The binder covered a patch of a CheW-like domain-containing protein built mostly from strands, with a little helix and loop alongside. The patch mixed hydrophobic isoleucine, valine, leucine and methionine side chains with charged lysine, arginine and glutamate.

Target sequence: MGMNEIKILVFKLGNEFYATDIMEVERILGYEEPTILPDSPNFLDGVINYENGVLPIINLLNKFKLKLENSLDKKIIVVKRDTGKFGISVDSVSEVLSIFDEEINNPESLSTLISKKYIKGLIKKNNSIIIMLDLEKILTVEEEESIFQG

Starting minibinder, 67 residues: EYRVRFPSKRELPLARKVYEFLKKKINPGNVSLEVLKNGAEIILRGLDADRIEIINYIIEAFRKEAQ

This is the structural model for those sequences.
């Protein structure tokens, strides 16, 4: 069995579990209110100070057009990519899990209902469904250029 | 520095697995494995608390697998 095992960081947005590959995560920060930028897209909450610069904070609920719910224990997950870093605001961080690639399912019966734009698939674990995100696709090339101007 | 203890010989394979994973996740110069008479320690240097938090989540995932 040539199964490929990966580690995923599981977090919550609203009442739903999401995950991303731990290899793409740099830090988990306590939440701080971003500085709002004029004329920014509604999926951009703003920026925070980070290292020697600023970190754009992406609101995944607005990006996914989901209803926003207040949370008392928010976190910022810092994602590292070749083109730049961004943070995603999440309601909580749950755990890291080990999964195999074949546990990421994209059922054919649901393929038209599941946005393949942002999602690699679904994972059934611990009597829960976990939505596996594709962080490479959260921002389009145009959105990245607009945010980083670089 | 931050040290994670694996206090028995039976945990040495686990400690090695964690160490090999962490070398891929972080700068290899920031992590070392010290094999002891009765176990091992993973030593993390030059990392802030926010990065240590992620590593602790990872180590816990490995410990759960070993149970």
């Amino acid at each position: 069995m040539g199964m490929n095992e990966i580690k995923i960081l599981v977090f919550k947005l609203g009442n739903e579990f999401y995950a991303t590959d731990i290899m793409e995560v740099e830090r988990i920060l306590g939440y701080e209110e971003p500085t709002i930028l004029p004329d920014s897209p509604n999926f951009l909450d703003g920026v925070i100070n980070y290292e020697n610069g600023v970190l754009p904070i992406i609101n995944l609920l607005n990006k996914f057009k989901l209803k926003l719910e207040n949370s008392l224990d928010k976190k910022i997950i810092v994602v590292k990519r070749d083109t730049g870093k961004f943070g995603i605001s999440v309601d909580s961080v749950s755990e890291v899990l080990s999964i195999f690639d074949e546990e990421i399912n994209n059922p054919e019966s649901l393929s038209t209902l599941i946005s393949k734009k942002y999602i690699k698939g679904l994972i059934k674990k611990n009597n829960s469904i976990i939505i596996m995100l594709d962080l490479e696709k959260i921002l389009t090339v145009e959105e990245e250029e607009s945010i980083f101007q670089g | 520095e931050y040290r994670v203890r694996f206090p028995s010989k039976r945990e040495l394979p686990l400690a090695r697995k964690v160490y090999e994973f962490l070398k891929k996740k972080i700068n290899p110069g920031n992590v070392s494995l010290e094999v002891l008479k009765n176990g091992a320690e993973i030593i993390l240097r030059g990392l802030d608390a926010d990065r240590i938090e992620i590593i602790n989540y990872i180590i816990e995932a490995f410990r759960k697998e070993a149970q």

The binder's first helix met target K7, I22, M23 and V25. Its second helix ran from target R27 and L29, over I22 and I28, to V96 and S98. All structures and outcomes here came from computational predictions, and none was measured at the bench. Each trial was made on the best design so far, and edits were carried forward only where noted.

## Trial 1: K25→L

Binder K25, in the first helix, hydrogen-bonded to the backbone of target I22 and V25 and lay against I22 and M23. In summary, K25→L was a large predicted setback. The model could no longer place the binder with confidence. Leucine has no side-chain hydrogen-bond donor, so losing the backbone bonds was the likely cause.

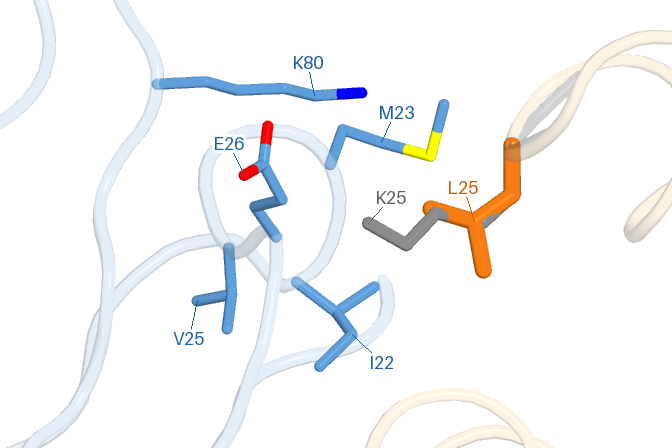
K25→L overlaid on the earlier pose, with the old side chain in gray, the new one in orange, and target I22, M23, V25, E26 and K80 in blue. Throughout, dashed lines are the polar contacts of just the one model drawn; the description keeps to bonds found in a majority of the models.

## Trial 2: A61→M/E65→I

In the binder's second helix, A61 rested on target V96, while E65 formed a salt bridge with target K7 and a hydrogen bond with S98. The computed binding call for A61→M/E65→I was a heavy loss, and no reliable pose emerged. Methionine may have crowded V96, and isoleucine could not supply the polar bonds, but the two effects were not separated.

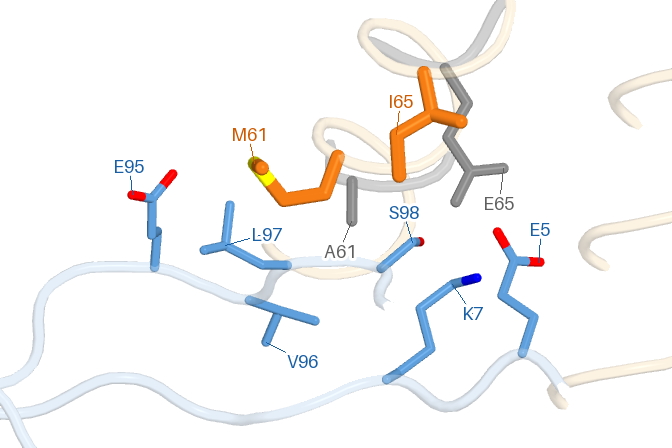
A61→M/E65→I overlaid on the earlier pose, near target K7, V96 and S98.

## Trial 3: N27→D

Binder N27 sat in a loop with no consistent target contact. With N27→D, binding held about steady, per the model. The aspartate also stayed clear of the target, which probably left its charge little to act on.

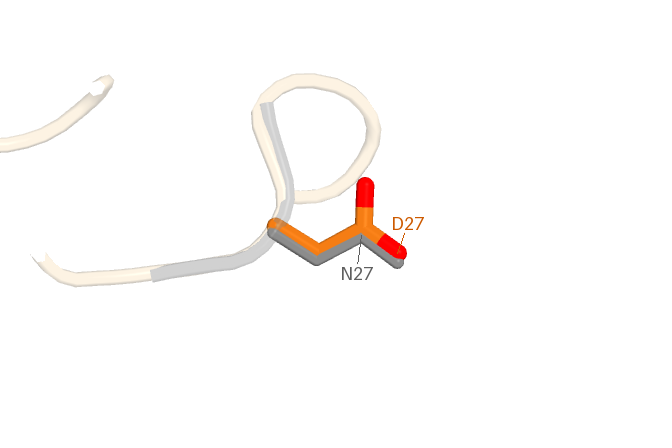
N27→D, with no target residue close enough to draw.

## Trial 4: D48→Y/D50→I

Binder loop residue D48 formed a salt bridge with target R27, and D50, early in the second helix, lay against target R27 and L29. Carrying D48→Y/D50→I, the binder was impaired in predicted binding. It adopted a different pose, with Y48 making no lasting contact and I50 only grazing target V93 and S94. Removing both acids beside the target's arginine plausibly released this end of the helix, though neither edit was tried alone.

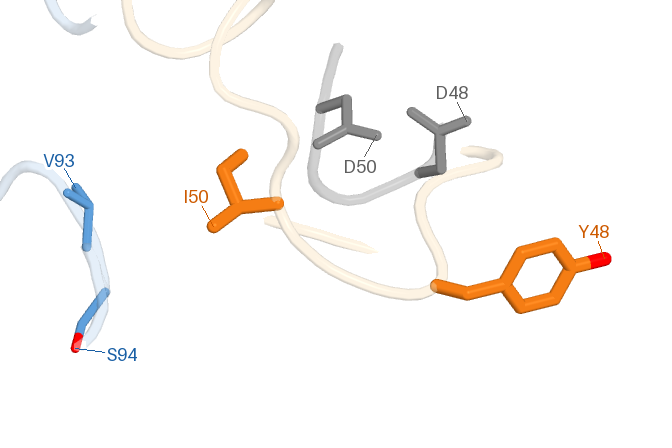
D48→Y/D50→I near target V93 and S94, with the old binder overlaid on the new pose.

## Trial 5: N30→S

Binder N30 was another loop residue without a regular partner on the target. Checked in silico, N30→S looked like a wash and was not kept. Serine found no partner either, so exchanging small polar residues here apparently mattered little.

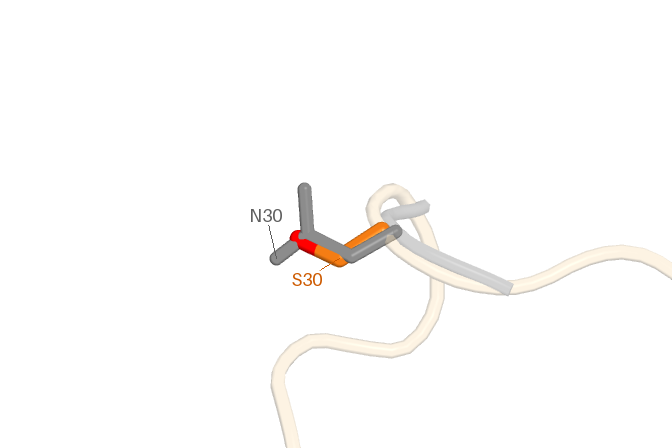
N30→S, with no target residue within drawing range.

## Trial 6: E53→D

Binder E53, in the second helix, only brushed target I28. The computed verdict on E53→D was a large loss, with the binder's placement left uncertain. That light contact did not explain so big an effect. Aspartate keeps the charge but has less reach and suits helices less well, and either could have contributed.

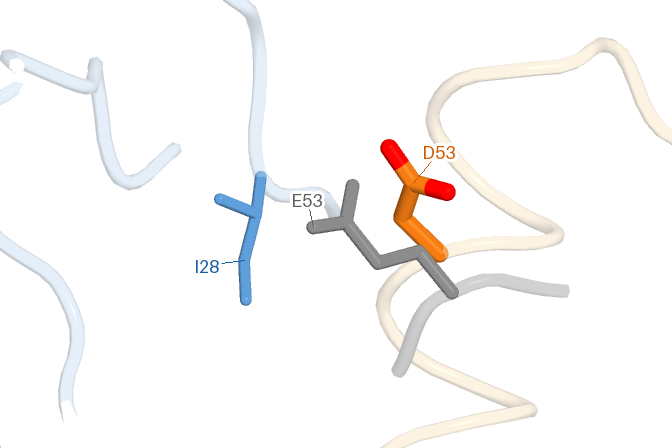
E53→D beside target I28.

## Trial 7: K25→V/F62→W

Binder K25 bonded to the target backbone at I22 and V25, and binder F62 leaned on target K7. Overall, K25→V/F62→W was a major setback in the prediction, which gave no trustworthy pose. Valine, like leucine, cannot make lysine's side-chain hydrogen bonds. That alone might have sufficed, so the effect of the larger ring at 62 remained unknown.

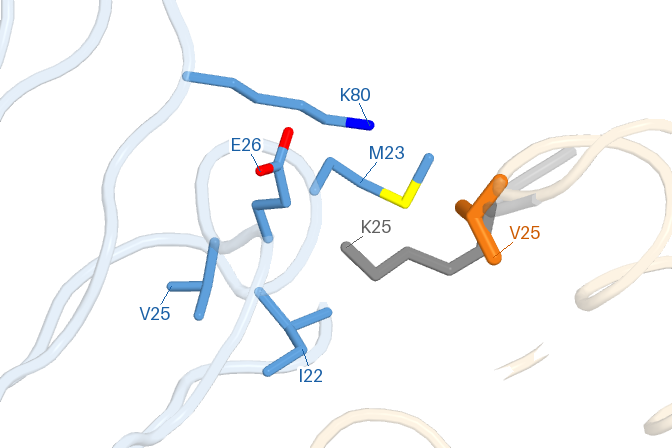
K25→V overlaid on the earlier pose, near target I22, M23 and V25.

## Trial 8: K25→R/R51→E

This pair changed the same backbone-bonding lysine along with binder R51, which lay against target R27 despite their shared positive charge. The model's binding call for K25→R/R51→E was a steep loss, and it settled on no dependable arrangement. Glutamate should complement R27, so the bulkier arginine at 25 was a reasonable suspect, but either edit could have been responsible.

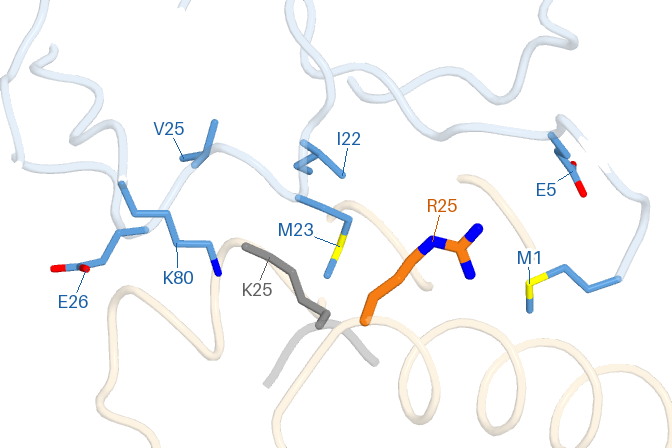
K25→R with target residues including I22, M23, V25 and K80.

## Trial 9: N30→S/I54→L

Binder N30 lay off the interface, whereas I54 sat at its center, touching target I22, V25, E26, R27 and I28. When N30→S/I54→L was tried, binding rose sharply, per the model. This became the best design so far, and both edits were carried forward.

L54 kept the same neighbors except R27, and S30 still had no stable contact. Since N30→S alone had been neutral, the leucine probably deserved the credit. It branches farther from the backbone than isoleucine and favors helices more, so it may have seated the helix better on this largely hydrophobic spot.

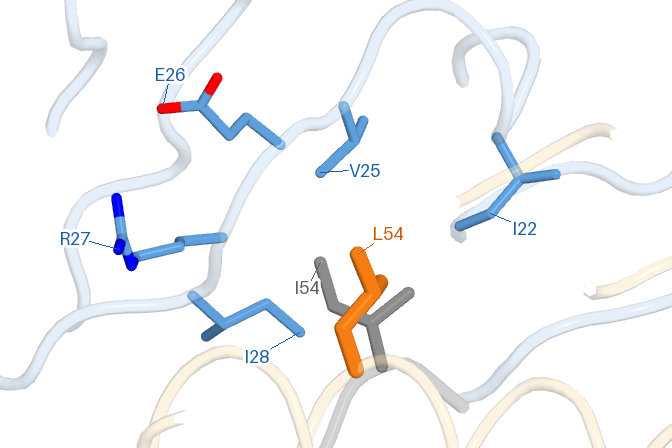
I54→L among target I22, V25, E26, R27 and I28.

## Trial 10: K25→R/R51→E

In the updated design, binder K25 still bonded to the backbone of target I22 and V25, touched M23 and sat near K80. Binder R51 lay against target R27 and now formed a salt bridge with target E51. Carrying K25→R/R51→E, the binder was strongly impaired in modelled binding.

This time the contacts could be read. R25 kept the backbone bonds but left target M23, and binder F21 lost target I22. The binder's new glutamate paired with target R27, while the bridge to target E51 disappeared. Looser packing along the first helix may have outweighed the better charge match at R27.

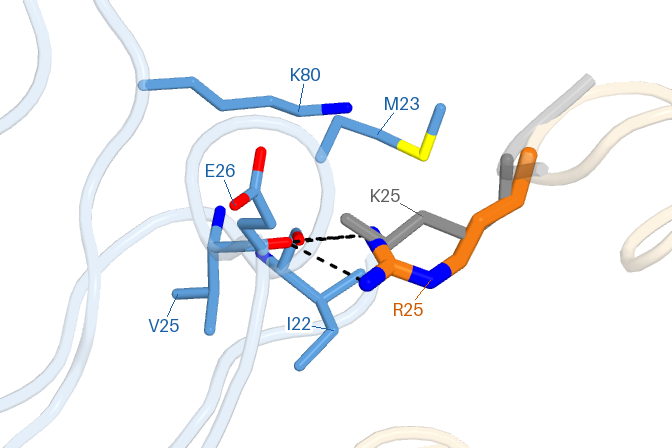
K25→R beside target I22, M23, V25, E26 and K80.

## Trial 11: K37→L

Binder K37 was a loop residue with no persistent target contact. Checked in silico, K37→L looked like a severe downgrade. Leucine did not engage the target either, and binder D48 even gained packing against target R27, so the contacts offered no explanation. An effect on the binder's own fold or overall charge was possible.

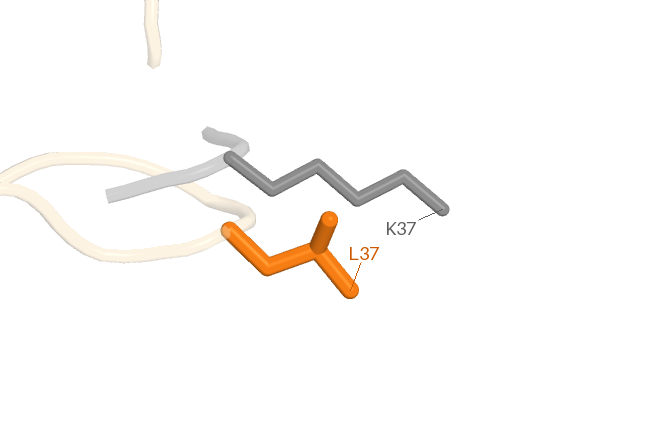
K37→L, with no target residue near enough to show.

## Trial 12: N27→D

Binder N27 still lacked a steady partner in the design containing S30 and L54. The predicted verdict on N27→D was neutral, and it was not kept. Aspartate again made no regular contact, suggesting that this loop position tolerated the charge in either background.

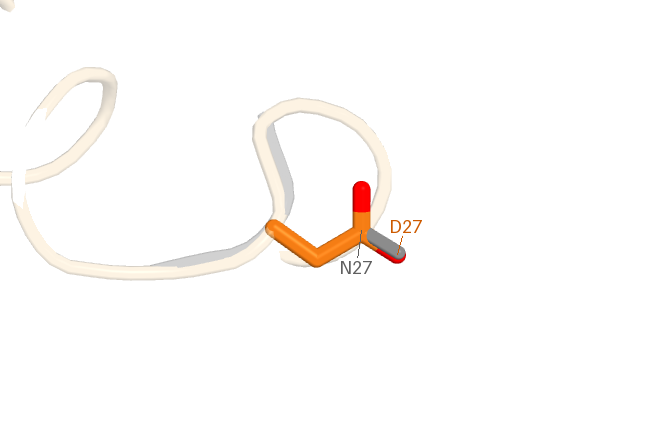
N27→D, shown without any nearby target residue.

## Trial 13: R51→K/L54→R

Binder R51 touched target R27 and paired with target E51, while binder L54 nestled among target I22, V25, E26 and I28. R51→K/L54→R amounted to a large computed setback, with no convincing docked position. Putting a charge into a mostly hydrophobic contact seemed the likelier cause, although the milder change to lysine was never isolated.

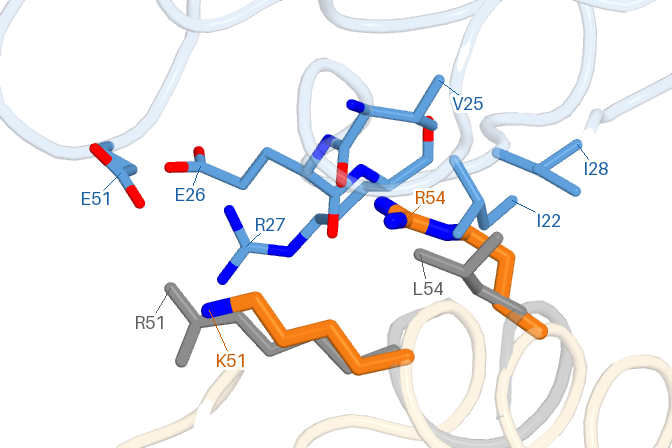
R51→K/L54→R overlaid on the earlier pose, near target I22, V25, R27, I28 and E51.

## Trial 14: F21→Y/E65→Y

Binder F21 pressed against target K7, I22 and M23, and binder E65 bonded with target K7 and S98 while sitting near the like-charged E5. The predicted binding call for F21→Y/E65→Y was a big loss. The pose shifted, and neither tyrosine held a consistent contact. A hydroxyl at 21 may have been hard to bury, and tyrosine at 65 gave up the salt bridge. Either could have displaced the binder.

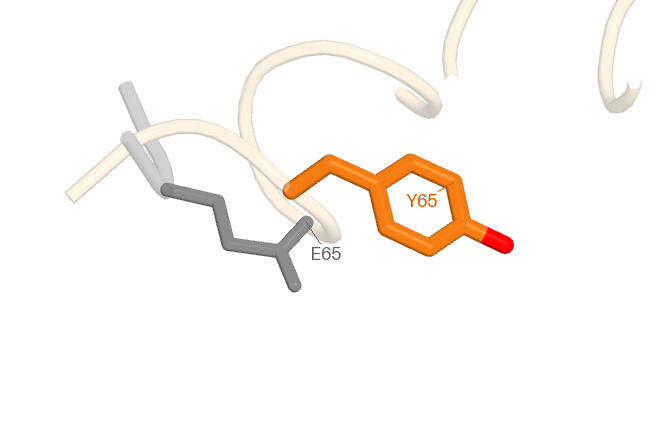
E65→Y with the old binder overlaid on the new pose and no target residue close enough to draw.

## Trial 15: A61→G

The methyl group of binder A61 rested on target V96. With A61→G, binding rose, per the model, and the edit was carried forward into the best design so far.

G61 only skimmed V96, and binder Y57 lost its packing against target E95 and V96, so the contacts did not account for the gain. Glycine usually destabilizes a helix, but removing the methyl may have let this one settle more comfortably against the target strand.

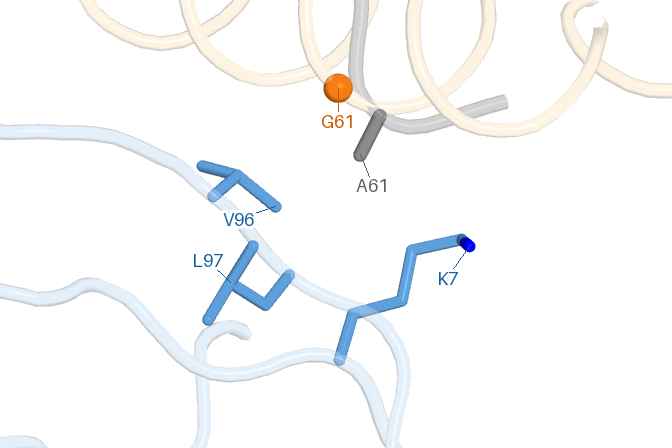
A61→G near target K7, V96 and L97.

## Trial 16: L54→F/Y57→R

Binder L54 contacted target I22, V25, E26 and I28, and binder Y57 now lay on target I28 and V93. Carrying L54→F/Y57→R, the binder was expected to bind far less well than the best design so far.

F54 kept leucine's partners and added target R27, while R57 retained only V93. Elsewhere, binder D50 came away from target R27, and binder E53 lost a salt bridge with target K75. The larger ring may have nudged the helix, or arginine may have covered the hydrophobic surface poorly.

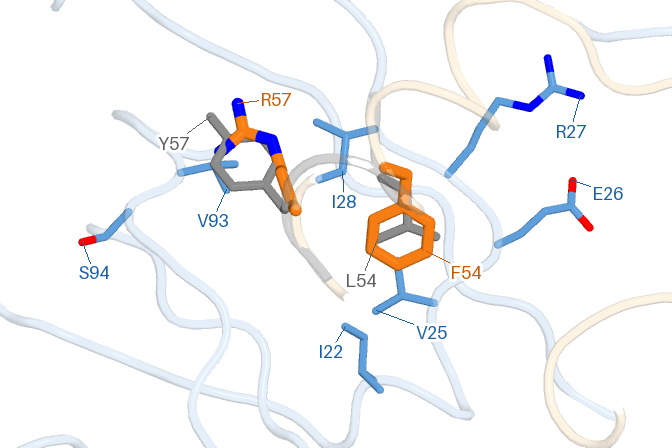
L54→F/Y57→R with target I22, V25, R27, I28 and V93.

## Trial 17: Y57→I

Binder Y57 spanned target I28 and V93. Checked in silico, Y57→I looked like a downgrade. I57 touched target E95 instead, and target I22 lost its packing with binder L54 while gaining some with binder K25. The shorter, branched side chain probably could not cover the surface that the flat ring had.

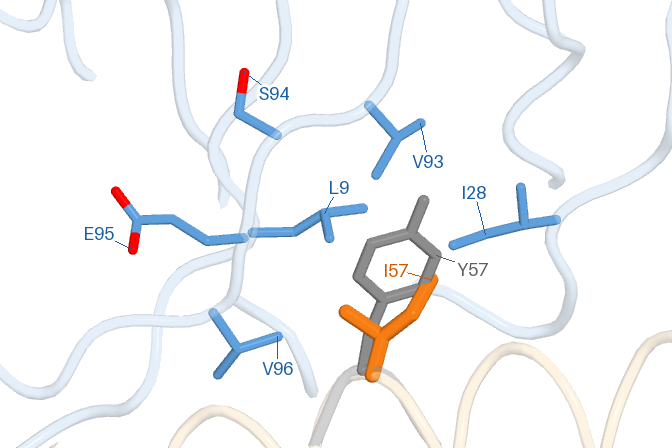
Y57→I near target I28, V93, E95 and V96.

## What the predictions favored

The best design overall carried N30→S/I54→L/A61→G. It had a confidently modelled interface and was predicted to bind far better than the start.

Final sequence: EYRVRFPSKRELPLARKVYEFLKKKINPGSVSLEVLKNGAEIILRGLDADRIELINYIIEGFRKEAQ

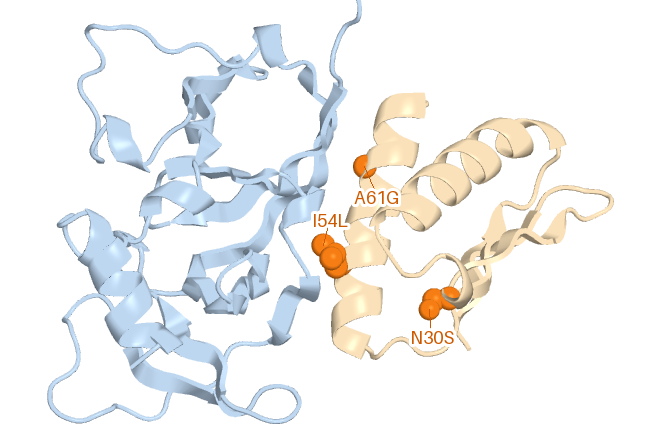
The whole final complex, with the target in pale blue, the binder in pale orange and the side chains that differ from the start as orange spheres.

The predictions favored a closely fitted hydrophobic center. Leucine was the best residue tried at binder position 54, against target I22, V25 and I28. Tyrosine beat isoleucine at binder 57, and glycine beat alanine at binder 61, opposite target V96. Binder F21, I58 and F62 completed the packing around target K7, I22 and M23, though none was tested alone.

Around that center, the favored design kept its polar contacts. Binder K25 bonded to the target backbone, and every variant that replaced it fared far worse. Binder D48, E53, K64 and E65 paired with target R27, K75, E95 and K7, respectively, while binder D50 made a backbone hydrogen bond with target I28.

On single-edit evidence, the changes to avoid in the binder were leucine at 25 or 37, aspartate at 53 and isoleucine at 57. Paired edits also argued, less specifically, against a charge or large ring at 54, bulk at 61, and removing the acids at 48, 50 and 65. Mild polar swaps at binder loop positions 27 and 30 made little predicted difference, but K37 showed that lacking a target contact did not make a residue safe to change.